The target is a response regulator from Bacilli.

Target sequence: MIKTAICDDIPQMADAVEELLIQYNQKLFEASVFYYPQNLIRHMKKTEFDLFILDIEFPNTTGIDLAEVIRKNNLNVPIIFLTNYREYMEDVFKVQTFDYIIKPVTKENFFPVLDRVLRYLDVGEERFIFSYNKKSYSLKLNELVYFEKNRRQVIIHTLNEVYVSNMSTTTILSELNDCFVQVHTSFIVNVKYIKEIGNNFLILKKDNNNSIEVPISRKYKETARDKILMKLRDIV

Starting minibinder sequence: MSFEDVEKIFEKIKNILIENGFENKLENYDEMMEIYLKRKKRGKFTKKEYKRFMYLLYGLMGLVGLILDSLPYEKIDEVIRFL

All structures and binding outcomes here are computed predictions, with no measurements behind them.

What happens when the starting binder has isoleucine in place of Tyr55?

Prediction: Predicted binding is much weaker. Tyr55, in the binder's third helix, hydrogen-bonds to target Arg71 and the backbones of Val77, Gln96 and Phe98, and packs against a patch that includes Phe98 and Tyr120. With isoleucine, no reliable bound arrangement emerges. The start remains the best design so far.

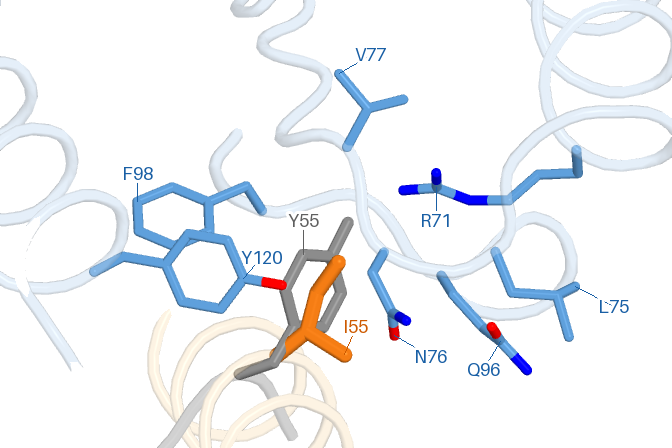
Isoleucine (orange) in place of binder Tyr55 (gray), with target residues including Arg71, Gln96, Phe98 and Tyr120 in blue. The close-ups each come from a single predicted structure, whose polar contacts are dashed; a bond that most other predictions lack is treated as absent in the text.

How does isoleucine in place of Tyr55 fare alongside alanine in place of Met54?

Prediction: The calculation disfavors the pair, and neither mutation is kept. Binder Met54 originally rests against target Arg119, Tyr120 and Val123. The setback is smaller than with isoleucine alone, but the variant's placement is too uncertain to show why.

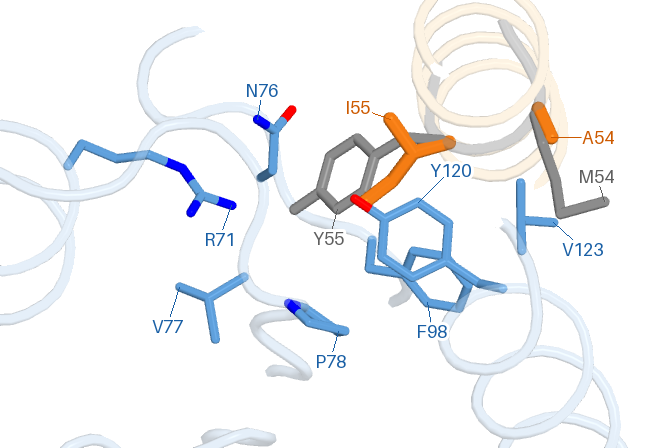
Isoleucine in place of Tyr55 and alanine in place of Met54, laid onto the earlier pose near target Phe98, Tyr120 and Val123.

What does arginine in place of Leu66, late in the third helix, do?

Prediction: Predicted binding is about the same, so leucine stays. Leu66 touches target Met89, Tyr100 and Ile102, and its backbone hydrogen-bonds to Arg86. Arginine still meets Tyr100, bonds to its backbone and forms a salt bridge with target Asp99, while binder Asp69 loses its bridge to Arg86. The gains may simply offset the losses.

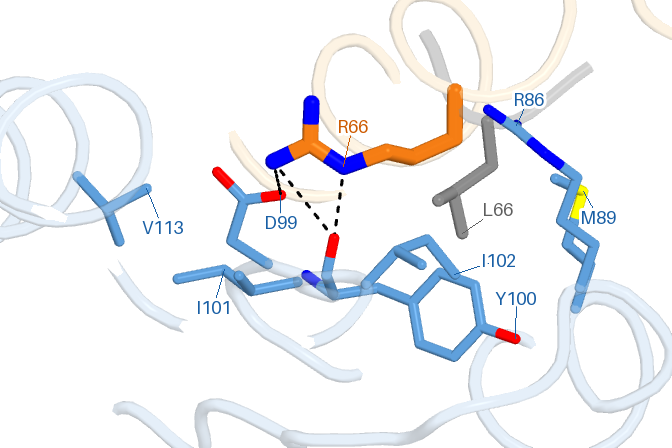
Arginine in place of Leu66, with target Arg86, Met89, Asp99 and Tyr100.

How does leucine in place of Tyr55 compare with the best design so far?

Prediction: The two score about level, and the mutation is not adopted. Leucine gives up all of tyrosine's hydrogen bonds but still contacts target Phe98 and Tyr120, suggesting that nonpolar packing matters most here. Shape probably counts too: isoleucine, just as oily, branches next to the backbone and may fit this helical site less well.

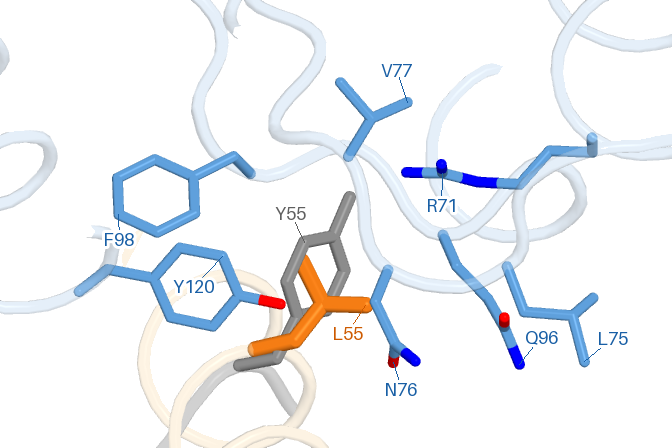
Leucine in place of Tyr55, with target Arg71, Gln96, Phe98 and Tyr120.

What follows from histidine in place of Tyr55 with methionine in place of Tyr58?

Prediction: Together they are predicted to impair binding severely, and both are dropped. Binder Tyr58, a helical turn beyond position 55, lies against target Phe98 and Arg116. The variant has no dependable binding mode. Changing both neighbors of Phe98 may disrupt that patch, though this variant cannot divide the blame.

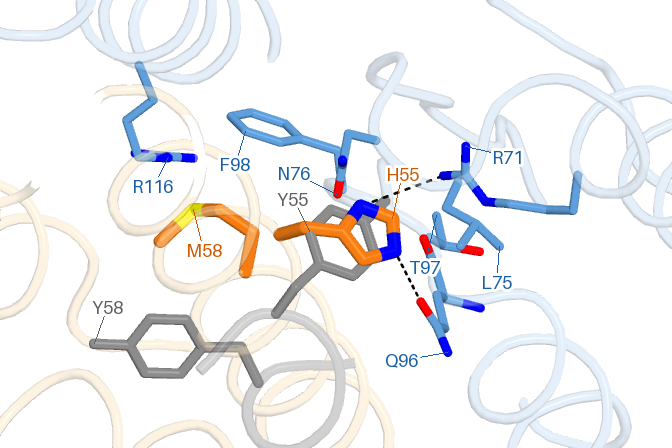
Histidine in place of Tyr55 and methionine in place of Tyr58, with target Gln96, Phe98 and Arg116.

What is the effect of lysine in place of Tyr50 plus phenylalanine in place of Tyr55?

Prediction: Predicted binding is stronger, making this the best design so far. Lys50 touches target Val123, as tyrosine did. Phe55 lacks the hydrogen-bonding hydroxyl but nestles against target Arg71, Asn76, Gln96, Phe98 and Tyr120, and binder Arg52 gains a hydrogen bond to Asn76. This fits a site that accepts nonpolar packing, although neither mutation can be credited alone.

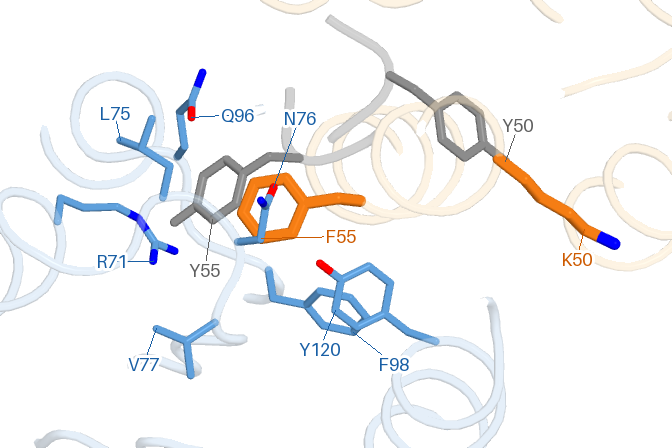
Phenylalanine in place of Tyr55 and lysine in place of Tyr50, with target Arg71, Asn76, Phe98 and Tyr120.

How does this design respond to asparagine in place of Arg52 and aspartate in place of Phe55?

Prediction: The variant scores far below it and is set aside. The mutations remove an arginine that hydrogen-bonds to target Asn76 and Gln96, and the ring lying against Phe98 and Tyr120. No trustworthy complex results. Burying aspartate's charge would probably be costly, and losing the arginine may contribute.

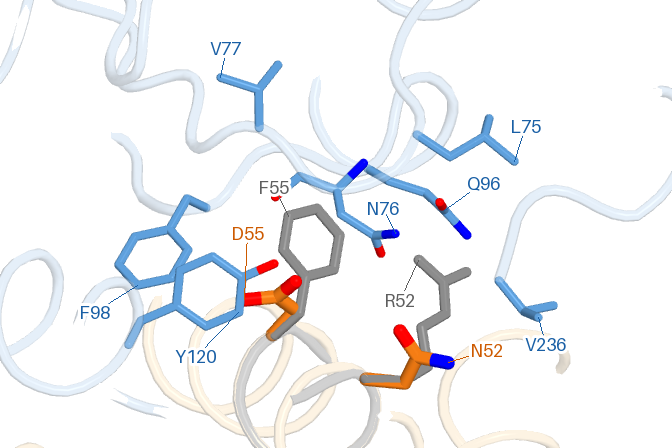
Aspartate in place of Phe55 and asparagine in place of Arg52, overlaid on the earlier pose near target Asn76, Gln96 and Phe98.

What about glutamine in place of Lys51 and asparagine in place of Phe55?

Prediction: This pair is strongly disfavored by the calculation and is discarded. Binder Lys51 lies along target Tyr120 and hydrogen-bonds to the backbone of Val123, whereas the variant cannot be positioned reliably. A small polar group may substitute poorly for Phe55 even without a charge, but its effect is not isolated.

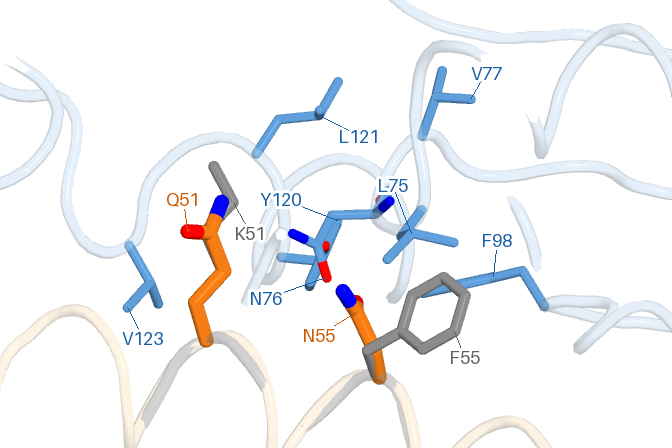
Asparagine in place of Phe55 and glutamine in place of Lys51, superimposed on the earlier pose near target Phe98, Tyr120 and Val123.

What comes of methionine in place of Lys51 with tryptophan in place of Leu63?

Prediction: Computed binding hardly changes, and neither is carried forward. Met51 trades lysine's hydrogen bond for packing against target Val123 and Gly124, while still touching Tyr120. Trp63 keeps leucine's contacts with target Met89 and Phe93, reaches Tyr100 and bonds to the Met89 backbone. Added contacts evidently need not raise predicted affinity.

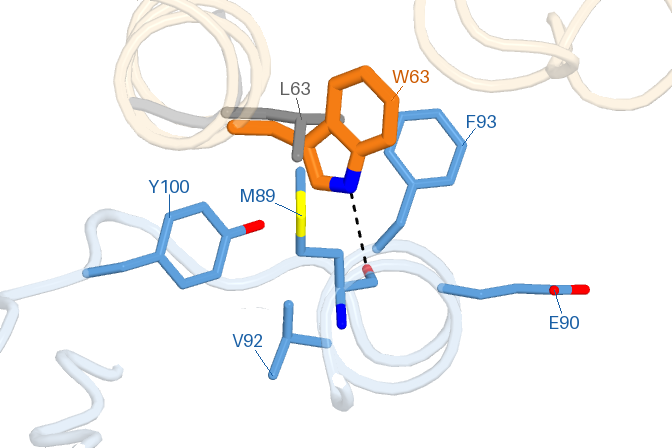
Tryptophan in place of Leu63, with target Met89, Phe93 and Tyr100.

How does methionine in place of Tyr58 fare on its own?

Prediction: The modelled interface deteriorates, so tyrosine is retained. Methionine touches the same target residues, Phe98 and Arg116, while binder Met54 loses target Arg119 and binder Asn28 gains packing with Gln96. A flat, rigid ring may cover the target's aromatic and guanidinium groups better than a flexible chain does.

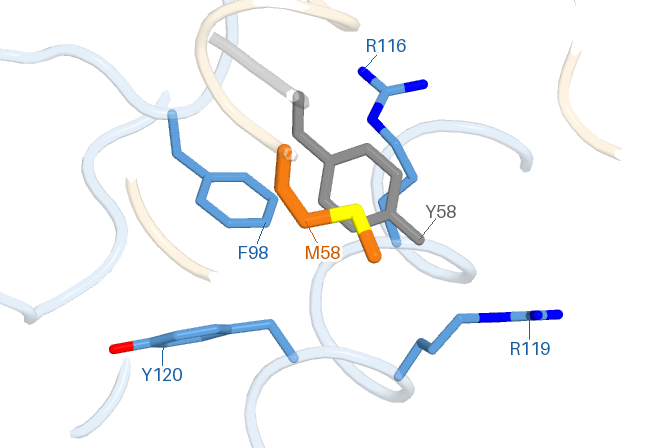
Methionine in place of Tyr58, with target Phe98, Arg116, Arg119 and Tyr120.

What happens with leucine in place of Phe55 and serine in place of Leu68?

Prediction: The modelled interface improves, and both mutations enter the best design so far. Leu55 keeps the ring's target partners except Arg71. Binder position 68, in a loop, has no lasting target contact before or after. Elsewhere, binder Leu63 gains target Val92 and Tyr100, and target Phe93 exchanges contact with binder Asn28 for Phe22. The binder may settle differently, but which mutation is responsible is unresolved.

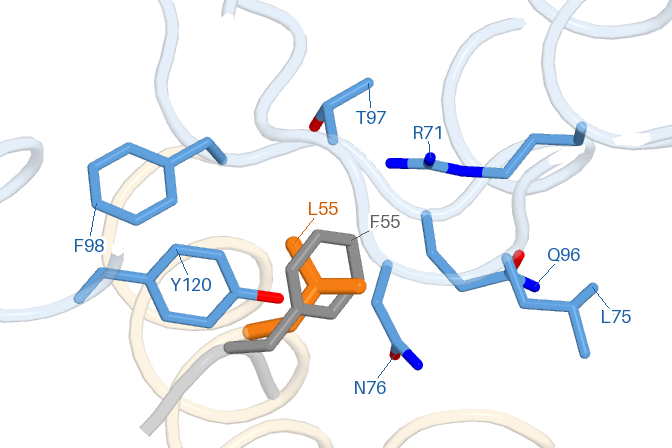
Leucine in place of Phe55, with target Asn76, Gln96, Phe98 and Tyr120.

Where does a variant with tyrosine in place of Lys50 and isoleucine in place of Leu66 stand?

Prediction: It scores far below the best design so far, which is unchanged. Either residue at 50 touches target Val123. Ile66 keeps the backbone bond to target Arg86 and contacts with Met89 and Tyr100, but packs against Arg86 instead of Ile102. These modest shifts do not explain so large a drop.

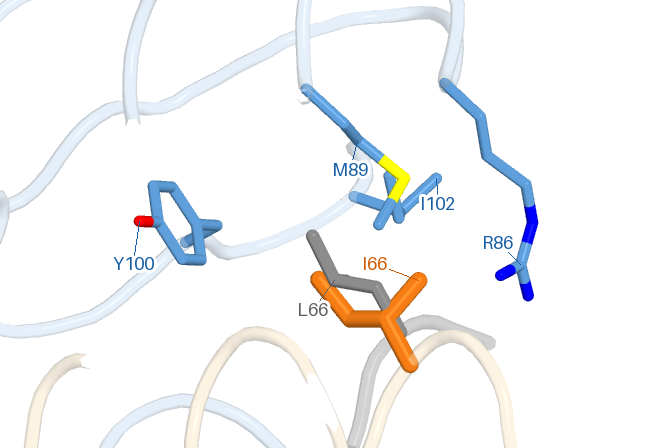
Isoleucine in place of Leu66, with target Arg86, Met89, Tyr100 and Ile102.

What do glutamate in place of Lys50 and proline in place of Tyr58 do together?

Prediction: Predicted binding is far weaker, and both are rejected. The contacts of binder Lys50 with target Val123, and of Tyr58 with target Phe98 and Arg116, give way to an uncertain placement. Proline removes the aromatic ring and probably distorts the third helix, though the charge reversal at 50 could also matter.

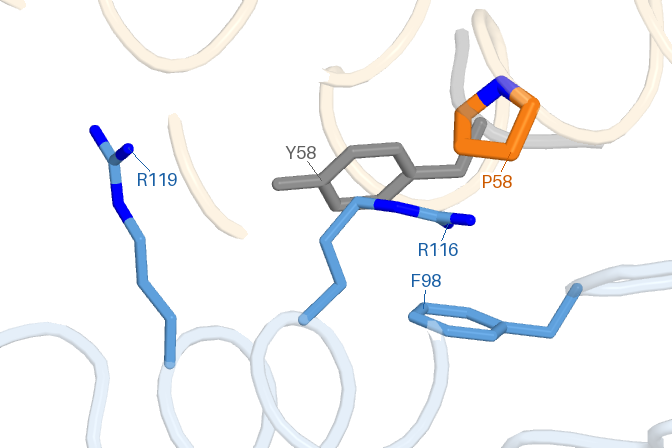
Proline in place of Tyr58, with target Phe98, Arg116 and Arg119.

What is the result of alanine in place of Met54 by itself?

Prediction: It is predicted to improve binding and joins the best design so far. Alanine still touches target Tyr120 and Val123, and binder Lys51 gains hydrogen bonds to the backbones of Tyr120 and Leu121. The smaller, helix-friendly residue may allow a closer approach here, outweighing losses such as the contact between binder Leu55 and target Phe98.

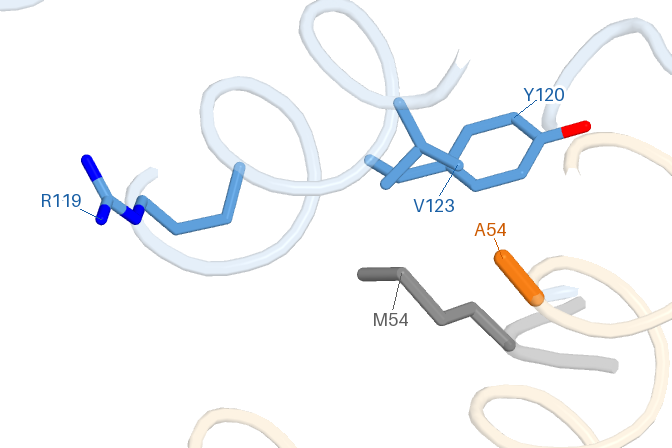
Alanine in place of Met54, with target Arg119, Tyr120 and Val123.

How does threonine in place of Lys25, in a binder loop, affect the design?

Prediction: The calculation is essentially indifferent, so lysine remains. Both side chains lean on target Phe93, and binder Leu55 regains target Phe98. The loop's contact does not appear to require a positive charge.

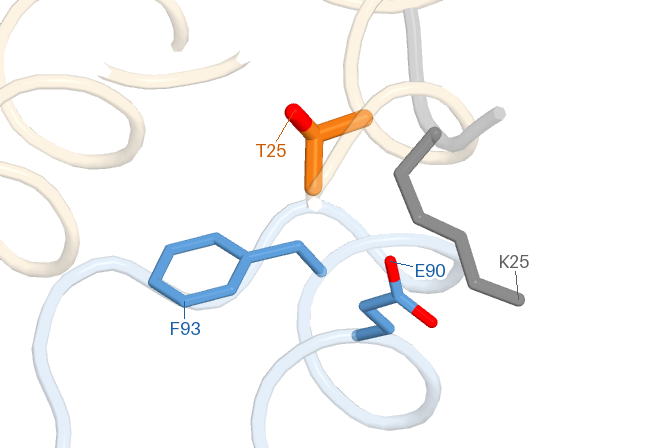
Threonine in place of Lys25, with target Glu90 and Phe93.

What changes with lysine in place of Phe22 and tryptophan in place of Gly59?

Prediction: Predicted binding is weaker, and the pair is left behind. Loop residue 22 goes from packing against target Glu90 to forming a salt bridge with it. Gly59 only grazes target Thr97 and Phe98, whereas tryptophan contacts Phe93, Gln96 and Thr97 and bonds to the Val95 backbone. However, binder Lys25 and Asn28 lose interactions with Phe93, and Leu63 loses target Met89. The bulky ring may displace its neighbors, though the lysine could share responsibility.

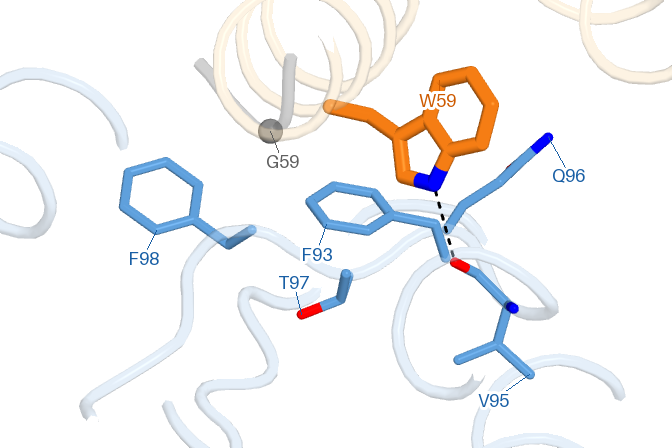
Tryptophan in place of Gly59, with target Phe93, Val95, Gln96 and Thr97.

How do glutamate in place of Lys25 and lysine in place of Gly62 fare?

Prediction: They are predicted to impair binding and are not kept. Glu25 still touches target Phe93 and adds a bond to the Lys94 backbone. Gly62 scarcely reaches target Phe98 and Asp99, while lysine meets Phe93 and forms a salt bridge with Asp99, but also approaches the positive Arg116. That repulsion, or the lost contact between binder Leu66 and target Tyr100, may outweigh the gains; neither mutation is tested alone.

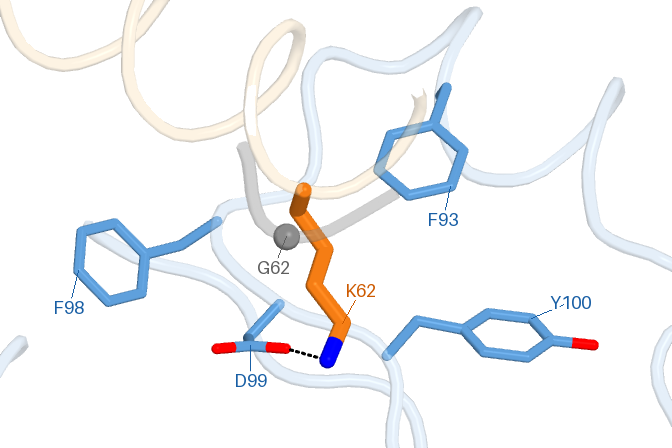
Lysine in place of Gly62, with target Phe93, Phe98, Asp99 and Tyr100.

What does arginine in place of Ile67, at the end of the third helix, bring?

Prediction: The calculation disfavors it, so isoleucine stays. Ile67 just brushes target Arg86 and Met89, and arginine brushes only Met89, while binder Leu17 gains contact with target Phe93. A positive charge near Arg86 may be unwelcome, but the contacts give no clear explanation.

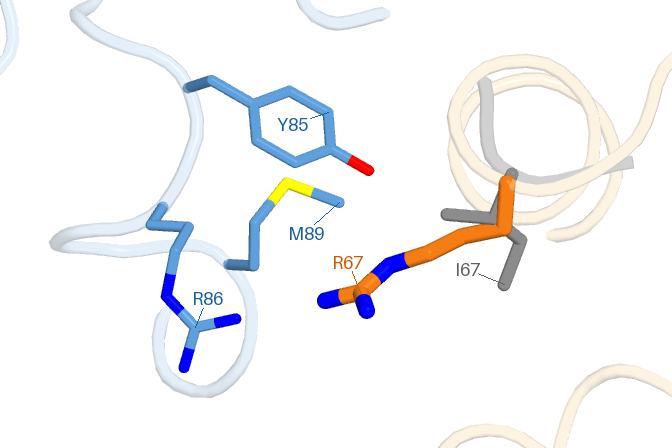
Arginine in place of Ile67, with target Tyr85, Arg86 and Met89.

The best design overall has lysine in place of Tyr50, alanine in place of Met54, leucine in place of Tyr55 and serine in place of Leu68. Its predicted binding is far stronger than that of the start, and its interface is modelled with confidence.

Final sequence: MSFEDVEKIFEKIKNILIENGFENKLENYDEMMEIYLKRKKRGKFTKKEKKRFALLLYGLMGLVGLISDSLPYEKIDEVIRFL

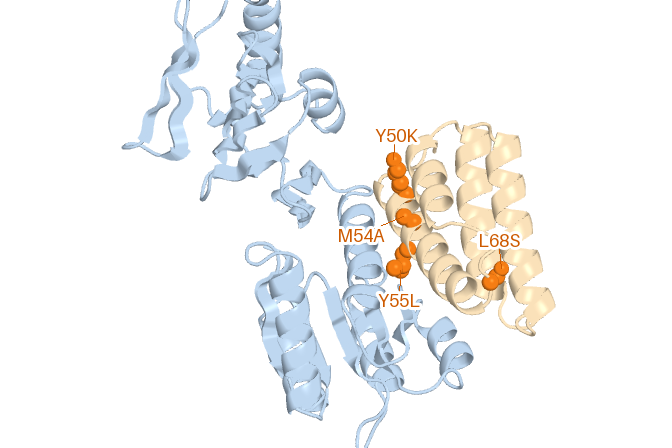
The final complex, with the target pale blue, the binder pale orange and side chains that differ from the start as orange spheres.

Against this target, the predictions favor a binder whose third helix carries most of the interface. Position 55 suits leucine or a tyrosine or phenylalanine ring against target Tyr120, with hydrogen bonds apparently optional. At 58, tyrosine is preferred to methionine against target Phe98 and Arg116. At 54, alanine is favored, with binder Lys51 bonding to the target backbone from Tyr120 to Val123. Leucines at 63 and 66 cover target Met89, Phe93 and Tyr100, although variants with Trp63 or Arg66 do about as well. Binder Phe22, Lys25 and Asn28 add contacts around target Glu90 and Phe93.

The predictions argue against isoleucine at 55 and arginine at 67. On the less certain evidence of paired mutations, they also disfavor histidine, aspartate or asparagine at 55, proline at 58, isoleucine at 66, and large side chains in place of the glycines at 59 and 62. Overall, they favor well-fitting packing over added bulk or extra salt bridges.